# Fitting a minibinder to a Treponema QdtA cupin domain

The binder covers an exposed strand edge, the loops at either end of it, and a neighboring hydrophobic sheet face. This surface belongs to a sugar 3,4-ketoisomerase QdtA cupin domain-containing protein from Treponema, and the 76-residue minibinder meets it with three strands and a helix.

Target sequence: MNIIKLPKITDTRGSLSYLESNRHVPFIIASVKLLPVKIETEKYLFRNNNADFLLLPLCGIFKLAEKNAETEYIADEADKGIHVSKKDFSISGFTENTVILILCSKPDFNVRLEL

Starting binder: EPRSRRPRVFIYIAPPTGNGIVTVMRNDEQGNPRVLAQYRKPRAPDMTPEEEAEAERREERASRIMIREAMERERQ

Structure prediction before any mutation:
């Protein structure tokens, strides 16, 4: 996996980040989902997708671990996304108000919740 | 005139002094932004529902203007 920093414009009106398929990410964005994580959720499992993902912590923090990896990455900056290429992974370690943006190279993807 | 009509994803985050709106948009083939998803932080206890609705309208309008400015900057 690798970290992708998005362009970001900030002024008194707020902040705006943007990205384009095959320009800011090395895949075509086929789906976009906003995931407001519920406080009791322990983990989401992304398995058997064989797809590219970019995950962004729009609010709060999460941890990401690729299958069989020894280390975790902590996502805590809204303009820095984690790119996972065609590997299984899980996300966990959510804060109270975690909201995650999920971009995927396929129109749908498999995710399993664990409480 | 836009030189590119490829869809882009835009992520707007309202300022801390606002209603806490996070808006995700994607432009269509004509270049018009469409809202894909929106999340709003819990409202402040001292705002009425009407005040929150007005703040949301202002922040939504601001996001659309910022997107238009960003697209125009890329045409240059």
């Amino acid at each position: 996996m690798n970290i992708i920093k998005l362009p970001k414009i900030t002024d008194t009106r707020g902040s705006l980040s943007y990205l384009e398929s095959n320009r800011h990410v090395p895949f075509i964005i086929a789906s976009v989902k906003l995931l407001p994580v519920k406080i009791e959720t322990e983990k989401y499992l992304f398995r058997n997708n064989n797809a590219d993902f970019l995950l962004l912590p729009l609010c709060g923090i999460f941890k990401l671990a690729e299958k069989n990896a020894e280390t975790e990455y902590i996502a805590d900056e809204a303009d820095k996304g984690i790119h996972v290429s065609k590997k299984d992974f899980s996300i966990s370690g959510f804060t109270e108000n975690t909201v995650i943006l999920i971009l995927c190279s396929k129109p749908d993807f498999n995710v399993r919740l664990e409480l | 005139e836009p030189r590119s009509r490829r869809p882009r994803v835009f992520i707007y985050i309202a300022p801390p002094t606002g209603n806490g709106i996070v808006t995700v948009m994607r432009n269509d083939e004509q270049g018009n932004p469409r809202v894909l998803a929106q999340y709003r932080k819990p409202r402040a206890p001292d705002m009425t529902p009407e005040e929150e609705a007005e703040a949301e309208r202002r922040e939504e309008r601001a996001s659309r203007i910022m997107i238009r400015e960003a697209m125009e900057r890329e045409r240059q």

All structures and binding changes here are computed predictions, not laboratory measurements. Each mutant is compared with the parent, the best design up to that point. Residues belong to the binder unless marked as the target's.

## Around the target's Arg13 loop

Problem: Pro16, in the loop after the binder's first strand, has no lasting contact with the target. What does Pro16Asn do?

Solution: The replacement is predicted to be beneficial and is carried forward. Asn16 makes no steady contact either, but Pro7 gains backbone hydrogen bonding to target Ser21, while Arg8 loses its salt bridge to target Glu20. Removing proline may let the strand settle differently, though no local contact explains the gain.

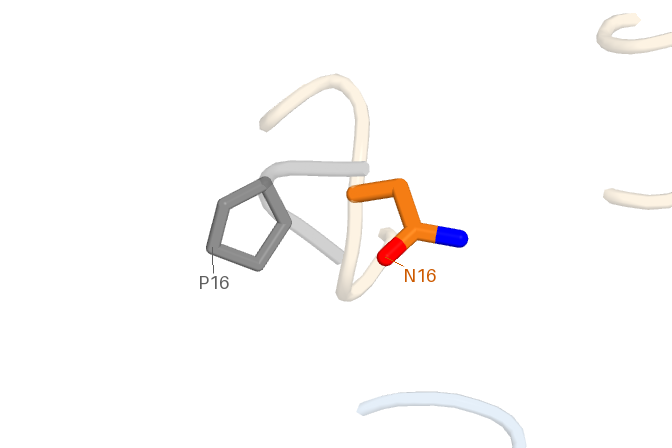
Pro16Asn, with the old side chain gray and the new one orange; target residues, otherwise blue, are too distant to be drawn. Only one of the repeated predictions is pictured each time, with dashes for its possible hydrogen bonds; the discussion ignores those that don't recur across predictions.

Problem: Ile65, on the helix, only grazes target Arg13. How does Ile65Glu fare?

Solution: It is predicted to be neutral, and the parent stays. Glu65 forms a salt bridge with target Arg13, but that arginine already pairs with Glu69, so another acid may add little.

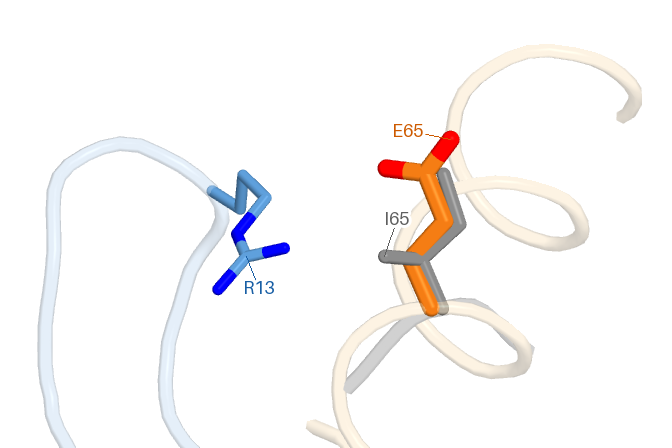
Ile65Glu beside target Arg13.

## The sheet face and the helix

Problem: Lys41, on the third strand, rests against target Cys59 and Val99. What follows from Lys41Ile?

Solution: Computed binding goes up, and this mutant becomes the parent. Ile41 contacts target Leu34, Leu58 and Val99, while Ile11 regains contact with target Leu58. A branched hydrocarbon probably suits this nonpolar patch better than a charged side chain.

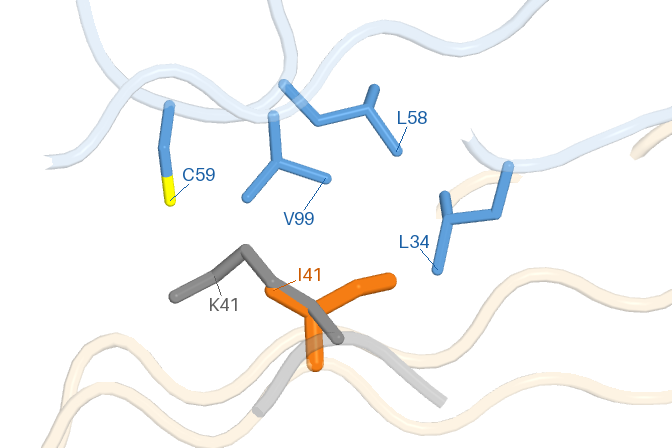
Lys41Ile with target Leu34, Leu58, Cys59 and Val99.

Problem: Ile65 still lies at the fringe of target Arg13. What is the effect of Ile65Val?

Solution: Predicted affinity is about the same, so isoleucine remains. Valine brushes the arginine just as lightly, suggesting that the extra carbon contributes little.

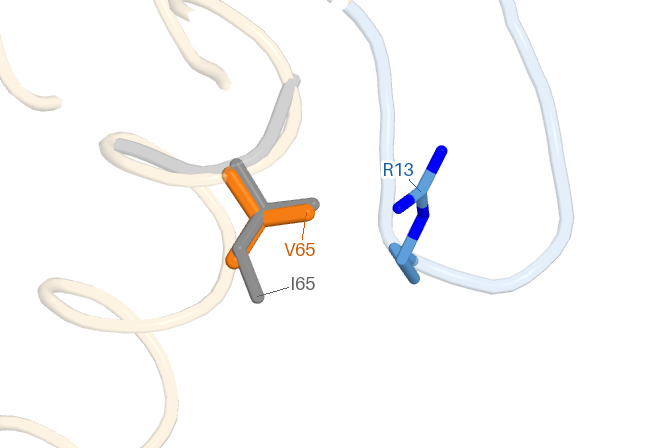
Ile65Val beside target Arg13.

Problem: Glu69, a helical turn further along, forms a salt bridge with target Arg13. How does Glu69Tyr compare?

Solution: It comes out far behind in the prediction and is dropped. Tyr69 lies against target Tyr18, but the salt bridge is gone and Arg61 now sits near the like-charged target Arg13. Phe10 and Ile41 also lose hydrophobic contacts, so the charge pair plausibly holds the wider interface in position.

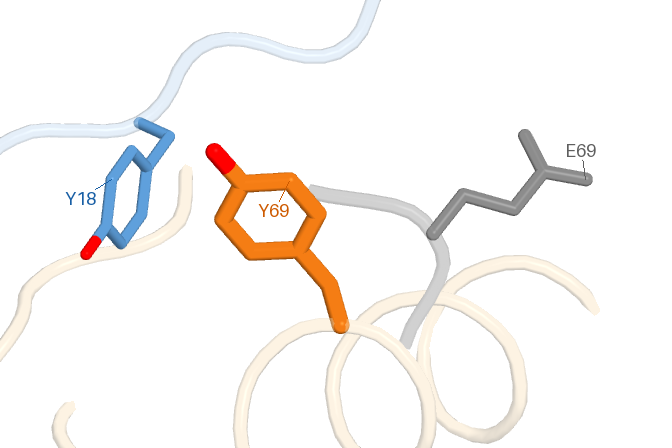
Glu69Tyr with target Tyr18, the old binder superimposed on the new pose.

Problem: Val22, on the second strand, touches target Leu101. What happens with Val22Tyr?

Solution: The replacement is computed to be unfavorable, and valine stays. Tyr22 reaches target Leu34 as well as Leu101, but Tyr39 loses its hydrogen bond to the backbone of target Val32, and Ile41 leaves target Val99. The large ring may displace its neighbors.

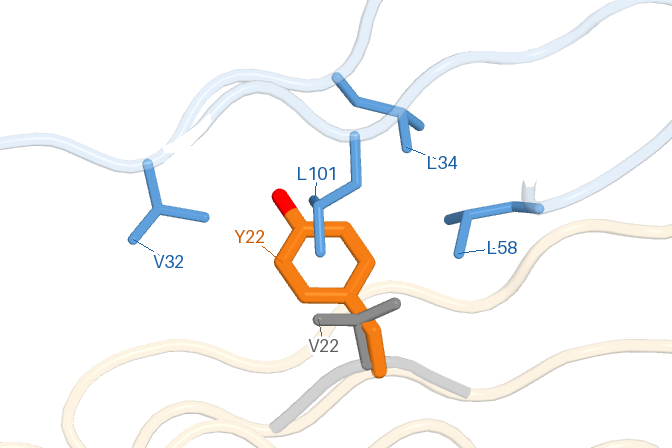
Val22Tyr with target Val32, Leu34, Leu58 and Leu101.

## The binder's flanking loops

Problem: Arg6, ahead of the first strand, lies against target Ser21. What does the charge reversal Arg6Glu do?

Solution: Computed binding holds level, leaving the parent unchanged. Glu6 touches target Ser21 and Ile28, and the sign of the charge seems unimportant here.

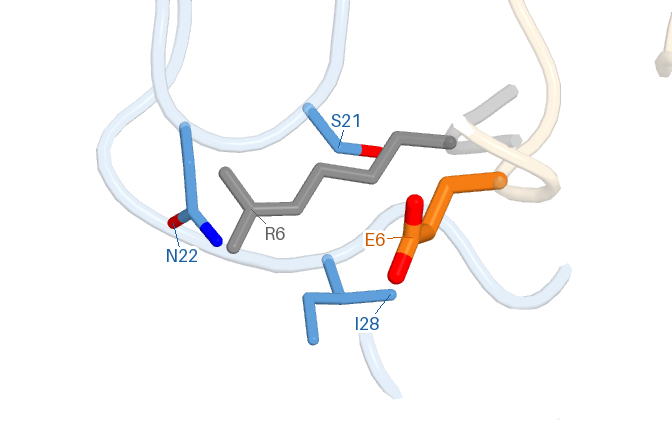
Arg6Glu with target Ser21, Asn22 and Ile28.

Problem: Arg43, just past the third strand, leans on target Cys59. How does Arg43Ala fare?

Solution: It is predicted to be neutral and is not kept. Alanine scarcely reaches the cysteine, which implies that this contact is dispensable.

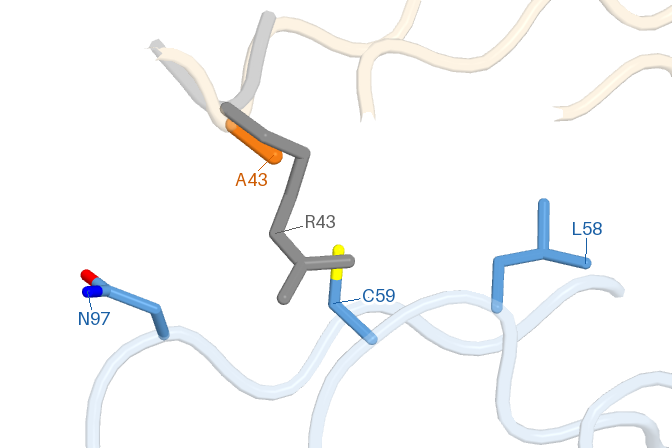
Arg43Ala with target Leu58, Cys59 and Asn97.

## The paired strand

Problem: Ile13, on the first strand, pairs backbone to backbone with target Ser15. What comes of Ile13Gln?

Solution: The mutant roughly ties with the parent in the prediction, so Ile13 stays. Gln13 retains the hydrogen bond, presumably because main-chain pairing is available to either residue.

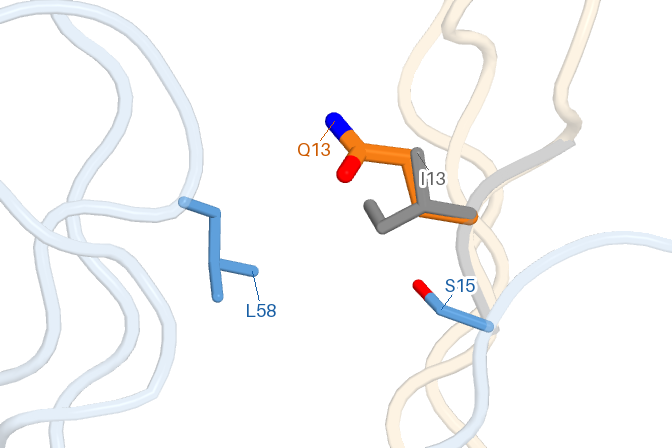
Ile13Gln with target Ser15 and Leu58.

Problem: Neighboring Tyr12 hydrogen-bonds to the backbone of target Arg13. What is the effect of Tyr12Ser?

Solution: Predicted affinity is lower, and the replacement is discarded. Ser12 only skims target Ser15 and Leu16, and Glu69 ends up near the like-charged target Asp11. Serine has a hydroxyl too, but is probably too short to make tyrosine's bond.

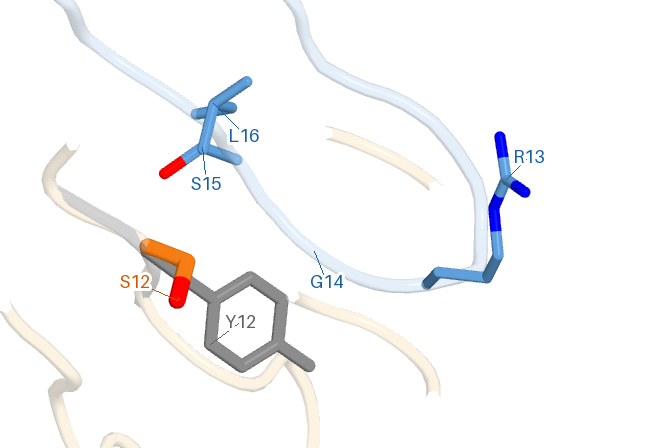
Tyr12Ser with target Arg13, Gly14, Ser15 and Leu16.

Problem: Starting again from Tyr12 and its bond to target Arg13, how does the β-branched replacement Tyr12Thr compare?

Solution: It is predicted to be deleterious, so tyrosine remains. Thr12 settles against target Leu16, but the hydrogen bond is again missing and Glu69 again nears target Asp11. Together, the two mutants suggest that tyrosine's reach matters.

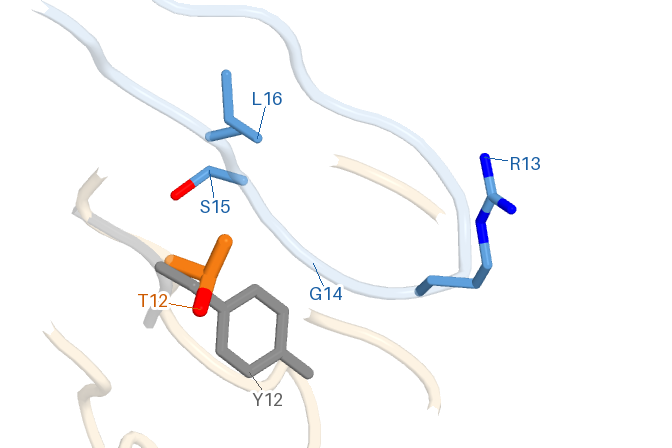
Tyr12Thr with target Arg13, Gly14, Ser15 and Leu16.

## Along the helix and the third strand

Problem: Ala53, early in the helix, makes no steady target contact. What does Ala53Glu do?

Solution: Computed binding is essentially unchanged, and the parent stands. Glu53 also stays clear of the target, which likely explains the tolerance.

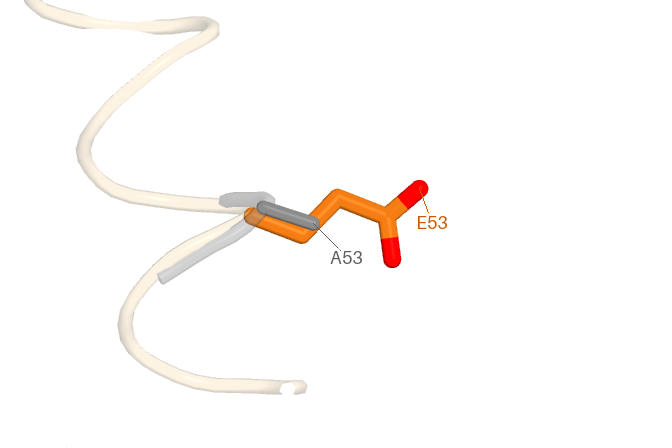
Ala53Glu, with no target residue near enough to draw.

Problem: Glu74, late in the helix, forms a salt bridge with target Arg23 but sits near the like-charged target Glu20. What follows from Glu74Arg?

Solution: The replacement is predicted to be neutral and is set aside. Arg74 touches both residues, now pairing with the glutamate and facing like charge from the arginine. Attraction and repulsion appear simply to trade places.

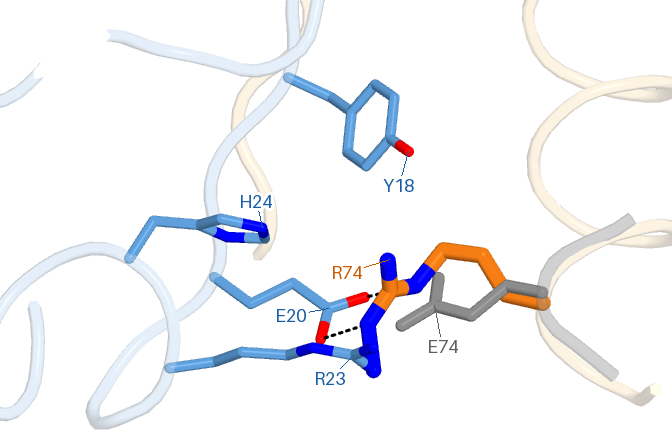
Glu74Arg with target Tyr18, Glu20, Arg23 and His24.

Problem: With Glu74 still beside target Glu20 and Arg23, how does Glu74Leu fare?

Solution: It comes out ahead in the prediction and becomes the parent. Leu74 rests on target Tyr18, and its backbone hydrogen-bonds to target Arg23. Elsewhere, Pro7 gains target Ile28 and Val9 gains target Leu103, although Ile67 loses target Leu16. Leucine probably helps by covering the aromatic ring while avoiding the repulsion that either charge meets.

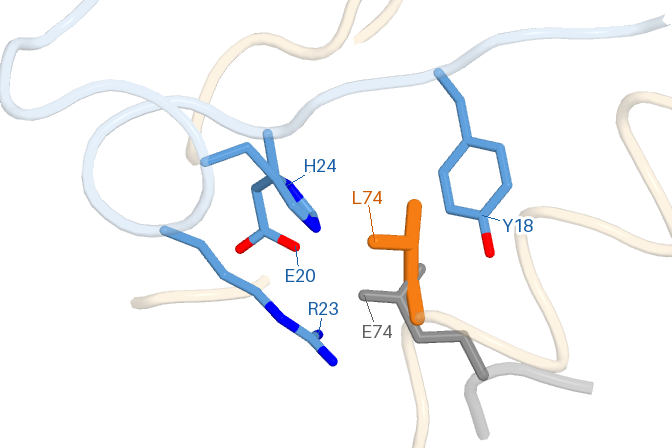
Glu74Leu with target Tyr18, Glu20, Arg23 and His24.

Problem: Asn32, on the third strand, has no consistent partner on the target. What happens with Asn32Arg?

Solution: Predicted affinity hardly moves, and asparagine is retained. Despite its length, Arg32 finds no steady partner either.

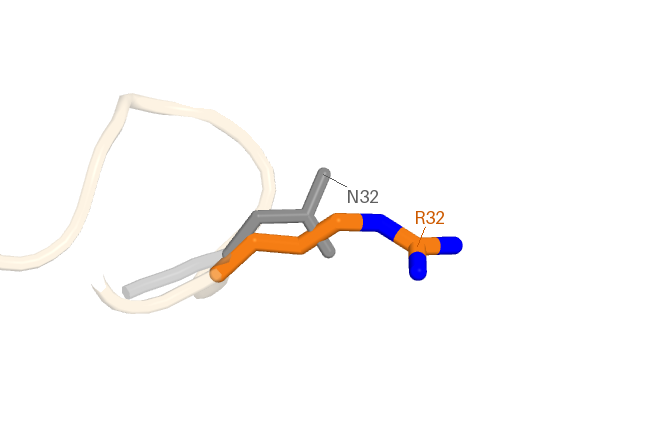
Asn32Arg, with no target residue within drawing distance.

Problem: Ala62, in mid-helix, sits against target Arg13. What is the effect of Ala62Ser?

Solution: It is computed to be neutral, so alanine stays. Ser62 keeps the same contact, suggesting that either small side chain fits.

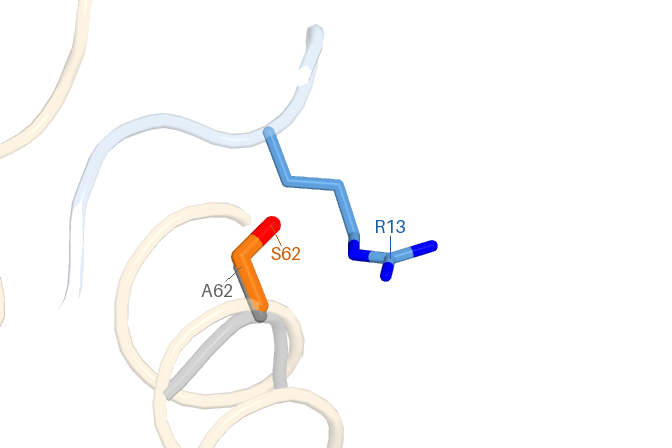
Ala62Ser beside target Arg13.

## The whole interface

The best design carries Pro16Asn, Lys41Ile and Glu74Leu. It comes out far ahead of the starting binder in the prediction, and its interface is modelled with confidence.

Final binder: EPRSRRPRVFIYIAPNTGNGIVTVMRNDEQGNPRVLAQYRIPRAPDMTPEEEAEAERREERASRIMIREAMERLRQ

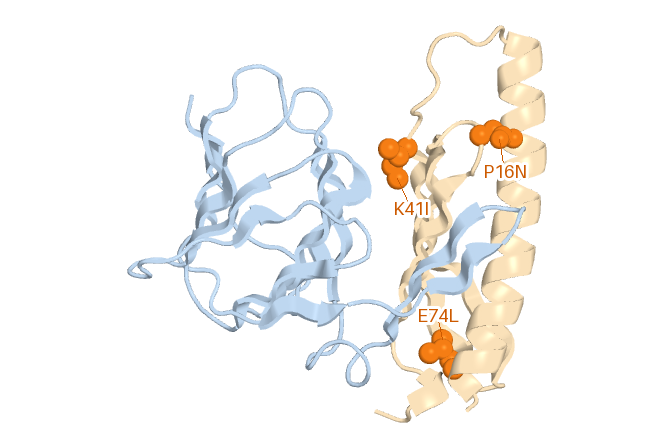
The final complex, with the target pale blue, the binder pale orange and side chains that differ from the start as orange spheres.

The predictions favor a binder whose strand pairs, through Val9, Ile11 and Ile13, with the backbone of target Leu19, Ser17 and Ser15. They also favor holding target Arg13 in two ways, with an acid at binder position 69 for its charge and a long hydrogen-bond donor, Tyr12, for its backbone. Nonpolar side chains are preferred at position 41, against target Leu34 and Val99, and at position 74, against target Tyr18. Compact valine suits position 22, and asparagine outranks proline at 16 for reasons the contacts leave unclear.

The replacements to avoid, by these predictions, are tyrosine in place of Glu69 above all, then short hydroxyl residues at 12 and a bulky ring at 22. A further acid beside target Arg13, a charge reversal at 6 or 74, or a new charge away from the interface is expected to bring little.